The starting design was a 77-residue helical minibinder that lay with its first and third helices against an HTH LuxR-type domain-containing protein from Streptomyces.

Starting design: SMSPKEQKKYLKEFIKEIDMIFDLLLRSALKDPKRAKREAKAFKKALEEIENSKLSFKEKLLKVFQNFVKVLEIFNS

Target: MISIAVVAGDPVTGEGAVWCLRRYPGLNVLPQEEHRHADVVLMITAEVTEETMLLMESVSARSTRPAMGIVLVTGHIGEAHLLRAVHHGLRGVMWRQDSTYDRIVEAVRGVAEGGAALPPPVQGTLVDHLLAVQRDVLAPLGLTTSGLEAREVDVLRLLAEGLDTTEIARKLNYSERTIKNILSVMMNRLGLRNRTHAVAYALRSGTL

A model of the two together, with the target as the first chain:
Amino acid sequence: MISIAVVAGDPVTGEGAVWCLRRYPGLNVLPQEEHRHADVVLMITAEVTEETMLLMESVSARSTRPAMGIVLVTGHIGEAHLLRAVHHGLRGVMWRQDSTYDRIVEAVRGVAEGGAALPPPVQGTLVDHLLAVQRDVLAPLGLTTSGLEAREVDVLRLLAEGLDTTEIARKLNYSERTIKNILSVMMNRLGLRNRTHAVAYALRSGTL
Amino acid sequence: SMSPKEQKKYLKEFIKEIDMIFDLLLRSALKDPKRAKREAKAFKKALEEIENSKLSFKEKLLKVFQNFVKVLEIFNS
């Protein structure tokens, strides 16, 4: 039995959703005064607005359920709103134009079991955000997104051009011992097994 | 430029943010809820081990992203 709270922007939508959901086995649609006890909160809105975010925040803050999840049915959600919604317990997004109640209930049941229901564009937005954070954190420290330092990249670029450590040392104005140490420390730090693997790693990450 | 205390606070908040988003992505990508929960716990534990390690601040940040990059490849296929 899954306790579900329906939160909608207008009473007609909310009442219709309650009526539909009550036809499904294993769902206990809660009255409004009990919404804080819901396992899943189904929020239905045509557009995500600041009012939507404040409502999500309120729902999250009032919840008595540590594992409460929000399933949002909407036409669209931008990155900034998505990130805020995640902080308030968002676990599912359903597109209003693509959703039947069969699909909504499937998402609700999945979220109640500890899963999430994110469409590929939403997953992509979250992945892109994490990659952007990686760049923003690493760049001021002189690191690349691959975890390579600038001088390590210089050495690897010259290795990829076919230079040996003596030639690289001469070109970069270091000792050969310094070049070997740069390579050794880098490979140990990144779990790279040999110089060929290190060059391949740098190429695949787009650093070269 | 940051004090050791500021670095520790930043790292803690950074790991928390990464864990929260990654937990959500894992639970969305893996159909089996029990496996998704297990993998999310394993990732969280790995991040905690990095946080509590003897590595430098810079090395800890790098390690967090290295652990994360491997799993992000699931979403790029």

All structures and effects on binding were computed predictions, not measurements.

On helix 1, binder Met20, Ile21, Leu24 and Leu25 covered a hydrophobic surface that included target Val86, Leu118, Leu126, Val127 and Leu130, while binder Arg27 and Ser28 met the target loop from Gly114 to Leu118. On helix 3, binder Leu61, Phe65, Phe68, Leu72 and Phe75 lined the helical stretch from target Gln123 to Leu138. Each round edited the best design so far, called the parent.

## Round 1: Asp23Tyr and Leu24Gln

On helix 1, Asp23 had only grazed target Arg91, whereas Leu24 had nestled against target Val86, Arg91 and Leu118. Predicted binding strength for the double variant was far lower than for the parent, which was kept. The binder could not be placed reliably on the target. A polar amide in a hydrophobic site was a plausible cause, although the bulky tyrosine may have contributed.

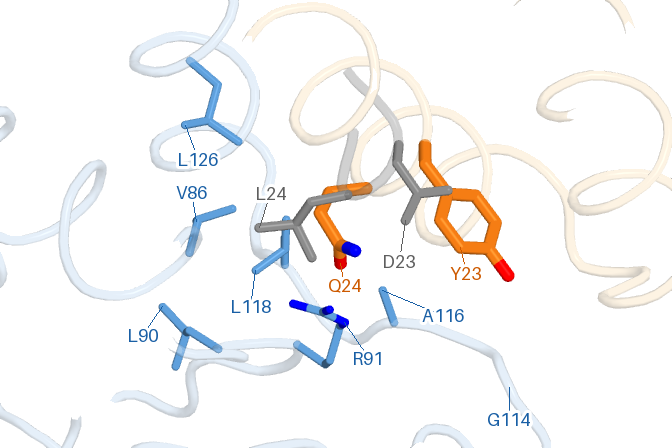
Leu24Gln and Asp23Tyr near target Val86, Arg91 and Leu118, with old side chains gray, new ones orange and target residues blue. Dashes in these pictures mark polar contacts in a single prediction; the text goes by what most predictions agree on, which may be fewer bonds.

## Round 2: Glu17Ile and Asp23Thr

Glu17, on helix 1, had formed a hydrogen bond with target His87, and Asp23 had lain at the edge of target Arg91. Against the parent, this variant's modelled hold was looser, and it was dropped. Neither new residue kept a steady contact, and binder Tyr10 replaced Phe65 against target Val137. Removing two carboxylates near a histidine and an arginine probably cost favorable polar interactions.

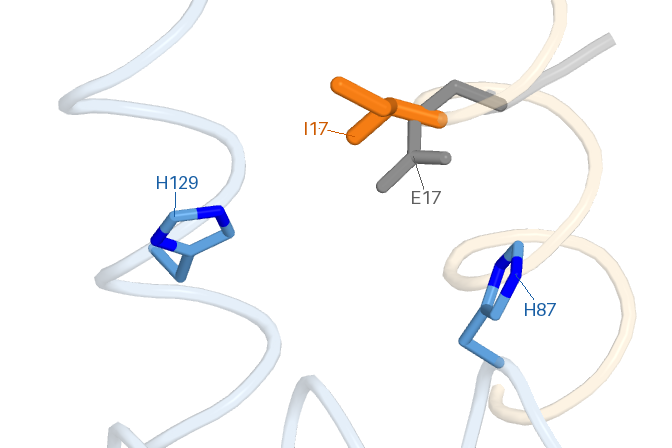
Glu17Ile with target His87 and His129.

## Round 3: Phe14Tyr and Phe68Trp

Phe14 on helix 1 had rested on target Val133, and Phe68 on helix 3 on target Leu130. The pair amounted to a neutral change in predicted binding, so the parent stayed. Tyr14 added target Val137 and a hydrogen bond to Gln134, and Trp68 added target Leu131 and Gln134. Binder Phe65 and Phe75 lost contacts, however, which may have cancelled the gains.

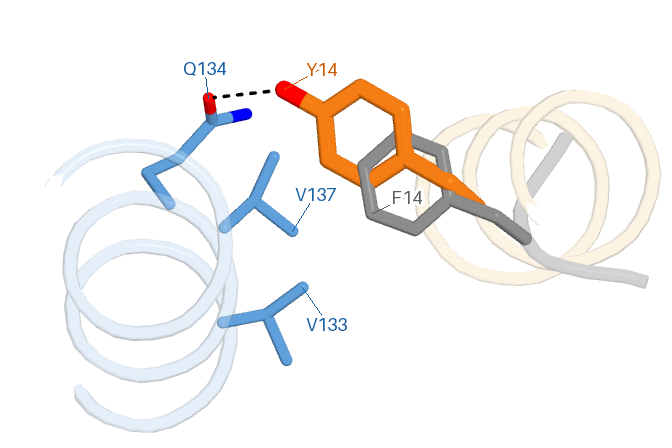
Phe14Tyr with target Val133, Gln134 and Val137.

## Round 4: Leu62Met

Leu62, on helix 3, had touched Gly147 in a target loop. Taking on methionine was predicted to leave binding essentially unchanged, and the edit was not retained. Met62 also reached target Leu138 and Leu143, but binder Lys58 left target Leu141 and binder Phe65 left target Val133. The flexible side chain seemed merely to redistribute the packing.

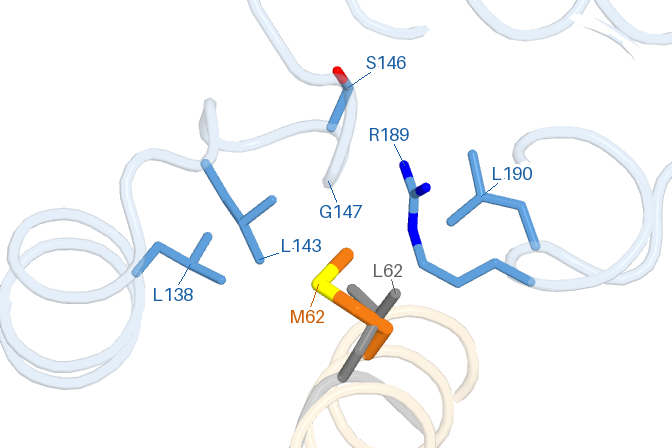
Leu62Met with target Leu138, Leu143 and Gly147.

## Round 5: Arg27His

Arg27, late in helix 1, had lain on target Gly115, with a hydrogen bond to the backbone of target Gly114 and a main-chain one to target Ala116. In silico, Arg27His looked like a large upgrade, and the variant became the parent. His27 packed against target Gly115 and Ala116 without those bonds, while binder Ser28 exchanged its hydrogen bond to target Gln123 for packing. A compact ring may have suited this glycine-rich loop better than a long cation near target Arg91, but the contacts did not explain the size of the gain.

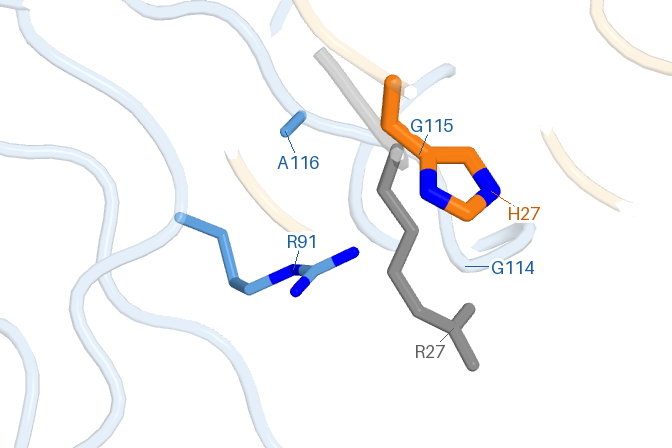
Arg27His with target Arg91, Gly114, Gly115 and Ala116.

## Round 6: His27Gly

The parent's His27 had covered target Gly115 and Ala116. Computed binding strength with glycine was lower, so histidine stayed. Gly27 only brushed target Ala116, and a new hydrogen bond from binder Lys37 to the backbone of target Glu113 evidently did not compensate. Removing the side chain probably sacrificed both packing and helix stability.

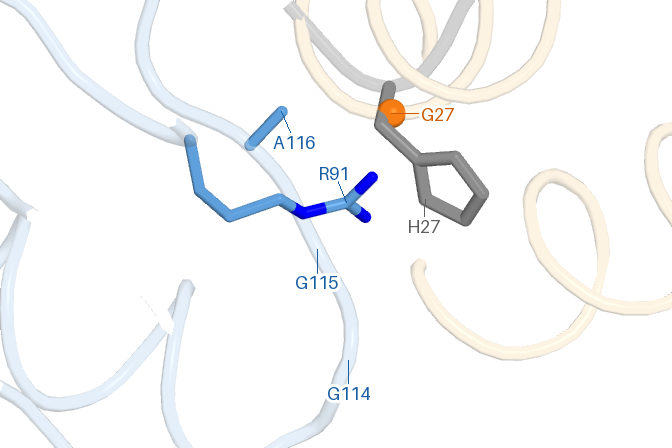
His27Gly with target Arg91, Gly114, Gly115 and Ala116.

## Round 7: His27Met and Glu73Ile

His27 had sat on target Gly115 and Ala116, while Glu73 on helix 3 had lacked a steady partner. The variant's predicted hold was looser than the parent's, and both edits were discarded. Met27 touched the same loop residues, and Ile73 made no lasting contact. The contacts therefore left the decline unexplained, and either edit could have caused it.

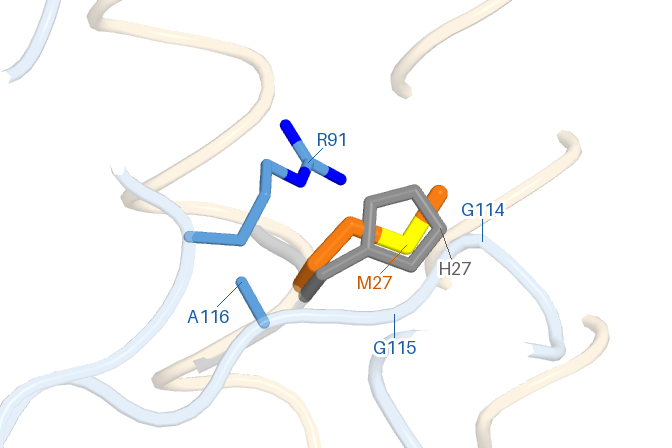
His27Met with target Arg91, Gly114, Gly115 and Ala116.

## Round 8: His27Val and Lys63Glu

His27, against target Gly115 and Ala116, was changed along with Lys63, a helix 3 residue with no stable target contact. The computed result was a large setback, and the parent stood. Val27 still met both loop residues, and Glu63 remained off the interface. Valine's poor helix propensity or the charge reversal might have been responsible, since the contacts offered no reason.

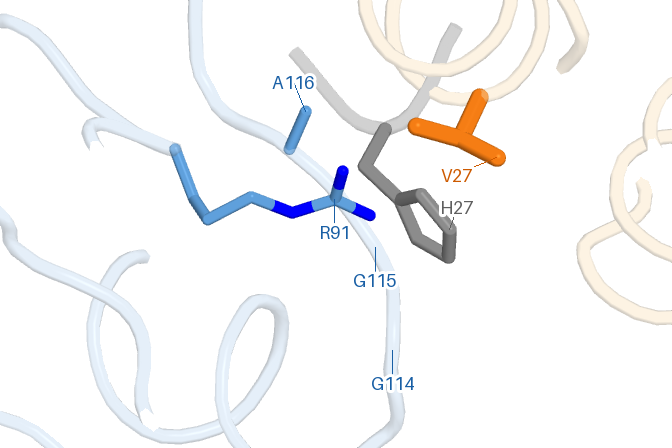
His27Val with target Arg91, Gly114, Gly115 and Ala116.

## Round 9: Phe14Val and Val69Gln

Phe14 had leaned on target Val133, and Val69 on helix 3 had scarcely reached target Gln134 and Arg204. Adopting both edits was predicted to improve binding, and they were carried forward. Gln69 formed a hydrogen bond with target Gln134 and packed against Thr145, while Val14 met target Val137. Binder Tyr10, Glu17 and Phe68 also gained contacts. A longer, polar side chain plausibly suited the polar patch facing position 69, though neither edit was tested alone.

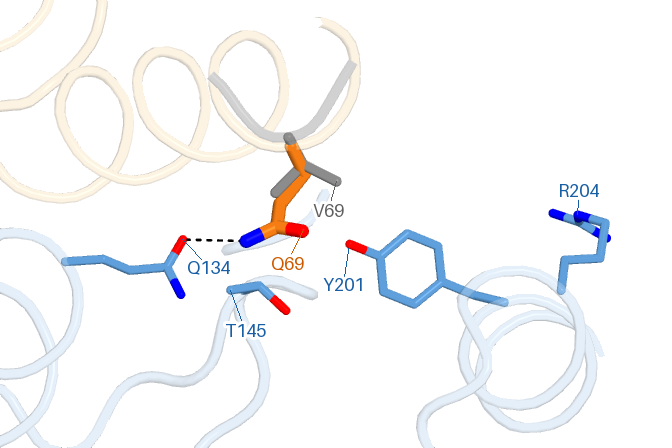
Val69Gln with target Gln134, Thr145, Tyr201 and Arg204.

## Round 10: Asp19Lys and His27Met

Asp19 on helix 1 had made no persistent contact, and His27 had rested on target Gly115 and Ala116. Checked in silico, the pair looked about even with the parent and was not kept. Lys19 found no partner, and Met27 preserved the loop contacts. Methionine may thus have been tolerable, implicating Glu73Ile in round 7, unless Lys19 or the newer parent masked its cost.

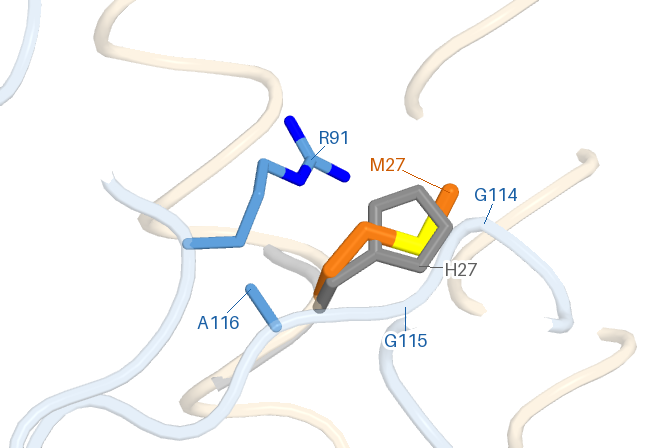
His27Met beside target Arg91 and the Gly114 to Ala116 segment.

## Round 11: Ser28Ala and Leu61Ala

Ser28 had touched target Leu118 and Gln123 and formed a hydrogen bond with the Leu118 backbone, while Leu61 had contacted target Val137. Expected binding strength was level with the parent, which remained. Ala28 kept the packing without the bond, and Ala61 only skimmed the target. Both original side chains appeared dispensable, perhaps helped by new contacts such as a salt bridge from binder Lys58 to target Glu149.

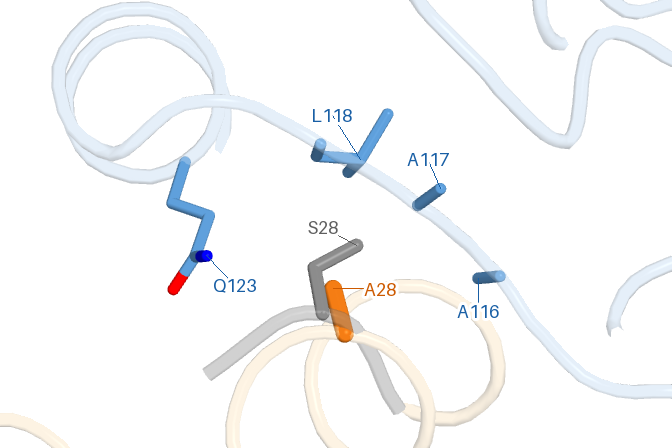
Ser28Ala with target Ala116, Leu118 and Gln123.

## Round 12: Ile21Leu

Ile21, on helix 1, had packed against target Leu126, His129 and Leu130. The variant's modelled hold was neither firmer nor looser than the parent's, and isoleucine stayed. Leu21 kept target Leu126 and Leu130 but not His129, and binder Leu24 slipped off target Leu118. Either aliphatic isomer apparently filled this hydrophobic site adequately.

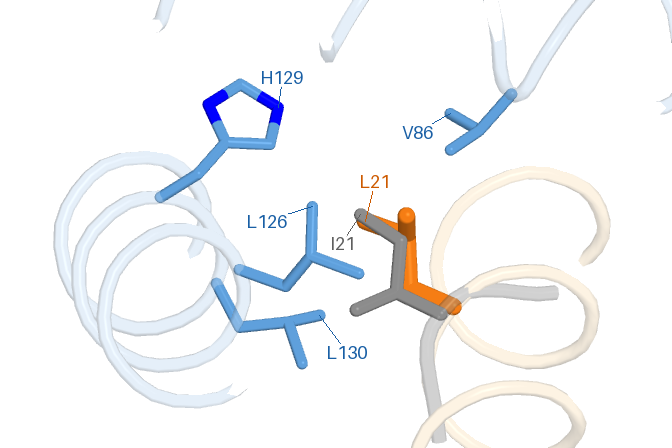
Ile21Leu with target Val86, Leu126, His129 and Leu130.

## Round 13: Ile18Val and Gln69His

Ile18 on helix 1 had grazed target Leu130, and Gln69 had engaged target Gln134 and Thr145. Overall, the predicted change was neutral, and neither edit was adopted. Val18 remained peripheral, while His69 kept the hydrogen bond to target Gln134 but lost Thr145. Histidine could probably stand in for glutamine as a polar partner.

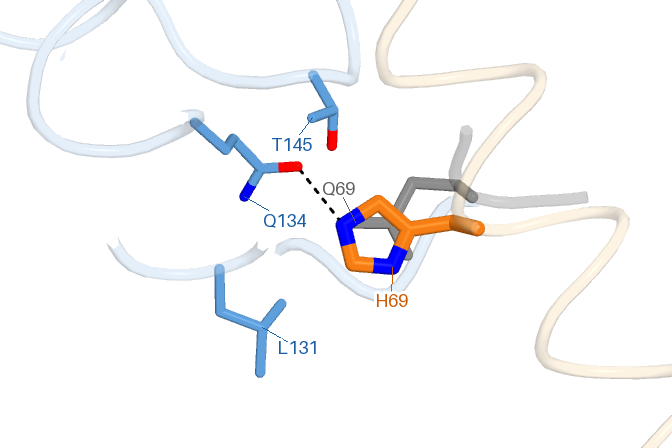
Gln69His with target Leu131, Gln134 and Thr145.

## Round 14: Leu25Tyr and Phe65Val

Leu25 had covered target Gln123, Leu126 and Val127, and Phe65 had spanned target Gln134, Val137 and Leu138. Taking on both edits was predicted to weaken binding, so the parent was retained. Tyr25 lost target Leu126, Val65 lost target Val137, and binder Tyr10, Phe22 and Phe68 also shed contacts. Valine was perhaps too short for its patch, or tyrosine too bulky for the leucine's place.

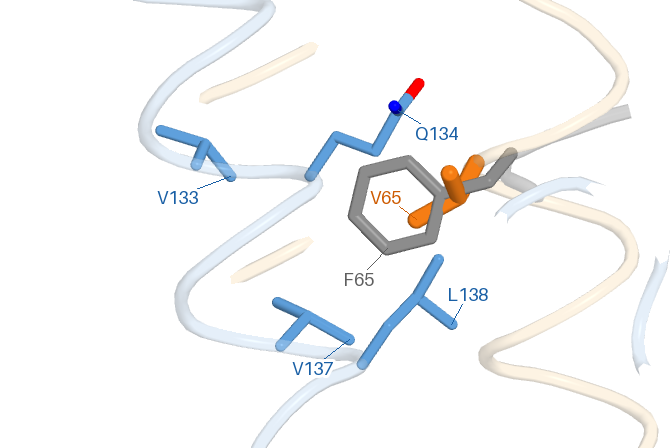
Phe65Val with target Val133, Gln134, Val137 and Leu138.

## Round 15: Ile18Val and Phe22Ser

Both helix 1 residues had faced target Leu130, Ile18 marginally and Phe22 closely. In silico, the pair looked like an upgrade, and the variant became the parent. Val18 and Ser22 only brushed that leucine. Binder Phe75 gained target Gln123 and Val127, although binder Leu25 and Phe68 lost some packing. Less bulk may have let the helices settle differently. The neutral result in round 13 hinted that Phe22Ser mattered more, but did not isolate it.

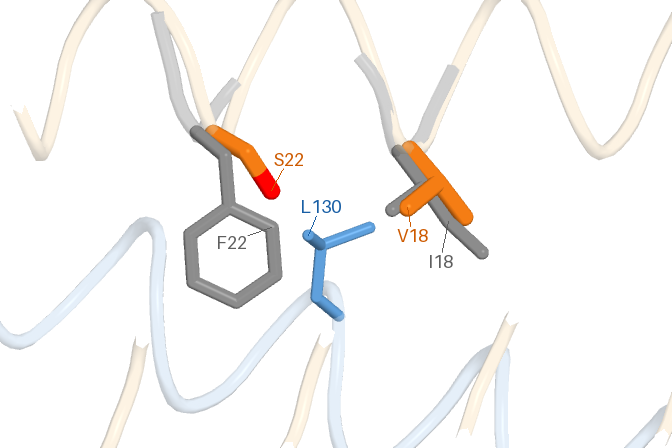
Phe22Ser and Ile18Val with target Leu130.

## Round 16: His27Trp and Phe65His

His27 had lain on target Gly115 and Ala116, and Phe65 across target Val133, Gln134, Val137 and Leu138. Predicted binding strength was lower than for the parent, and the edits were rejected. Trp27 additionally reached target Gly114. His65 formed a hydrogen bond with target Gln134 but lost both valines, and binder Gln66 and Gln69 lost interactions with target Thr145. Poorer hydrophobic coverage was a likely cause, though tryptophan could not be excluded.

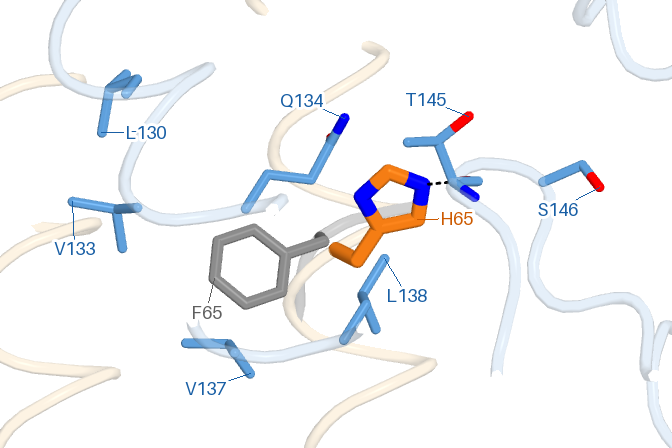
Phe65His with target Val133, Gln134, Val137, Leu138 and Thr145.

## Best design and target preferences

The round 15 variant ranked highest, with predicted binding far better than the start's. It carried Phe14Val, Ile18Val, Phe22Ser, Arg27His and Val69Gln, and its interface was modelled with confidence.

Final design: SMSPKEQKKYLKEVIKEVDMISDLLLHSALKDPKRAKREAKAFKKALEEIENSKLSFKEKLLKVFQNFQKVLEIFNS

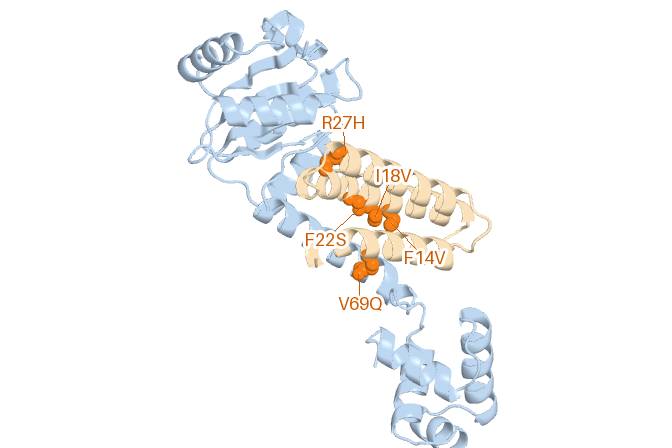
The final complex, with the target pale blue, the binder pale orange and side chains that differ from the start as orange spheres.

The predictions favored a hydrophobic face built from two helices. Binder Met20, Ile21, Leu24 and Leu25 covered target Val86, Leu118, Leu126, Val127 and Leu130, with leucine also acceptable at position 21. Binder Phe68, Leu72 and Phe75 extended this face, and a large nonpolar ring at position 65 spanned target Val133, Val137 and Leu138.

Around that face, they favored polar partners: binder Glu17 for target His87 and His129, binder Asp23 in a salt bridge with target Arg91, and glutamine or histidine at position 69 for target Gln134. Histidine at binder position 27, against the glycine-rich loop, had the clearest support, having outranked both arginine and glycine in single edits. Smaller residues at positions 18 and 22 were favored together.

Changes to avoid, with the caution that each was tested in a pair, were a polar residue at binder position 24, a small or polar one at 65, loss of the acids at 17 and 23, and His27Val with Lys63Glu. Larger side chains at 14 and 68, or a longer one at 62, reached more of the target without predicted benefit.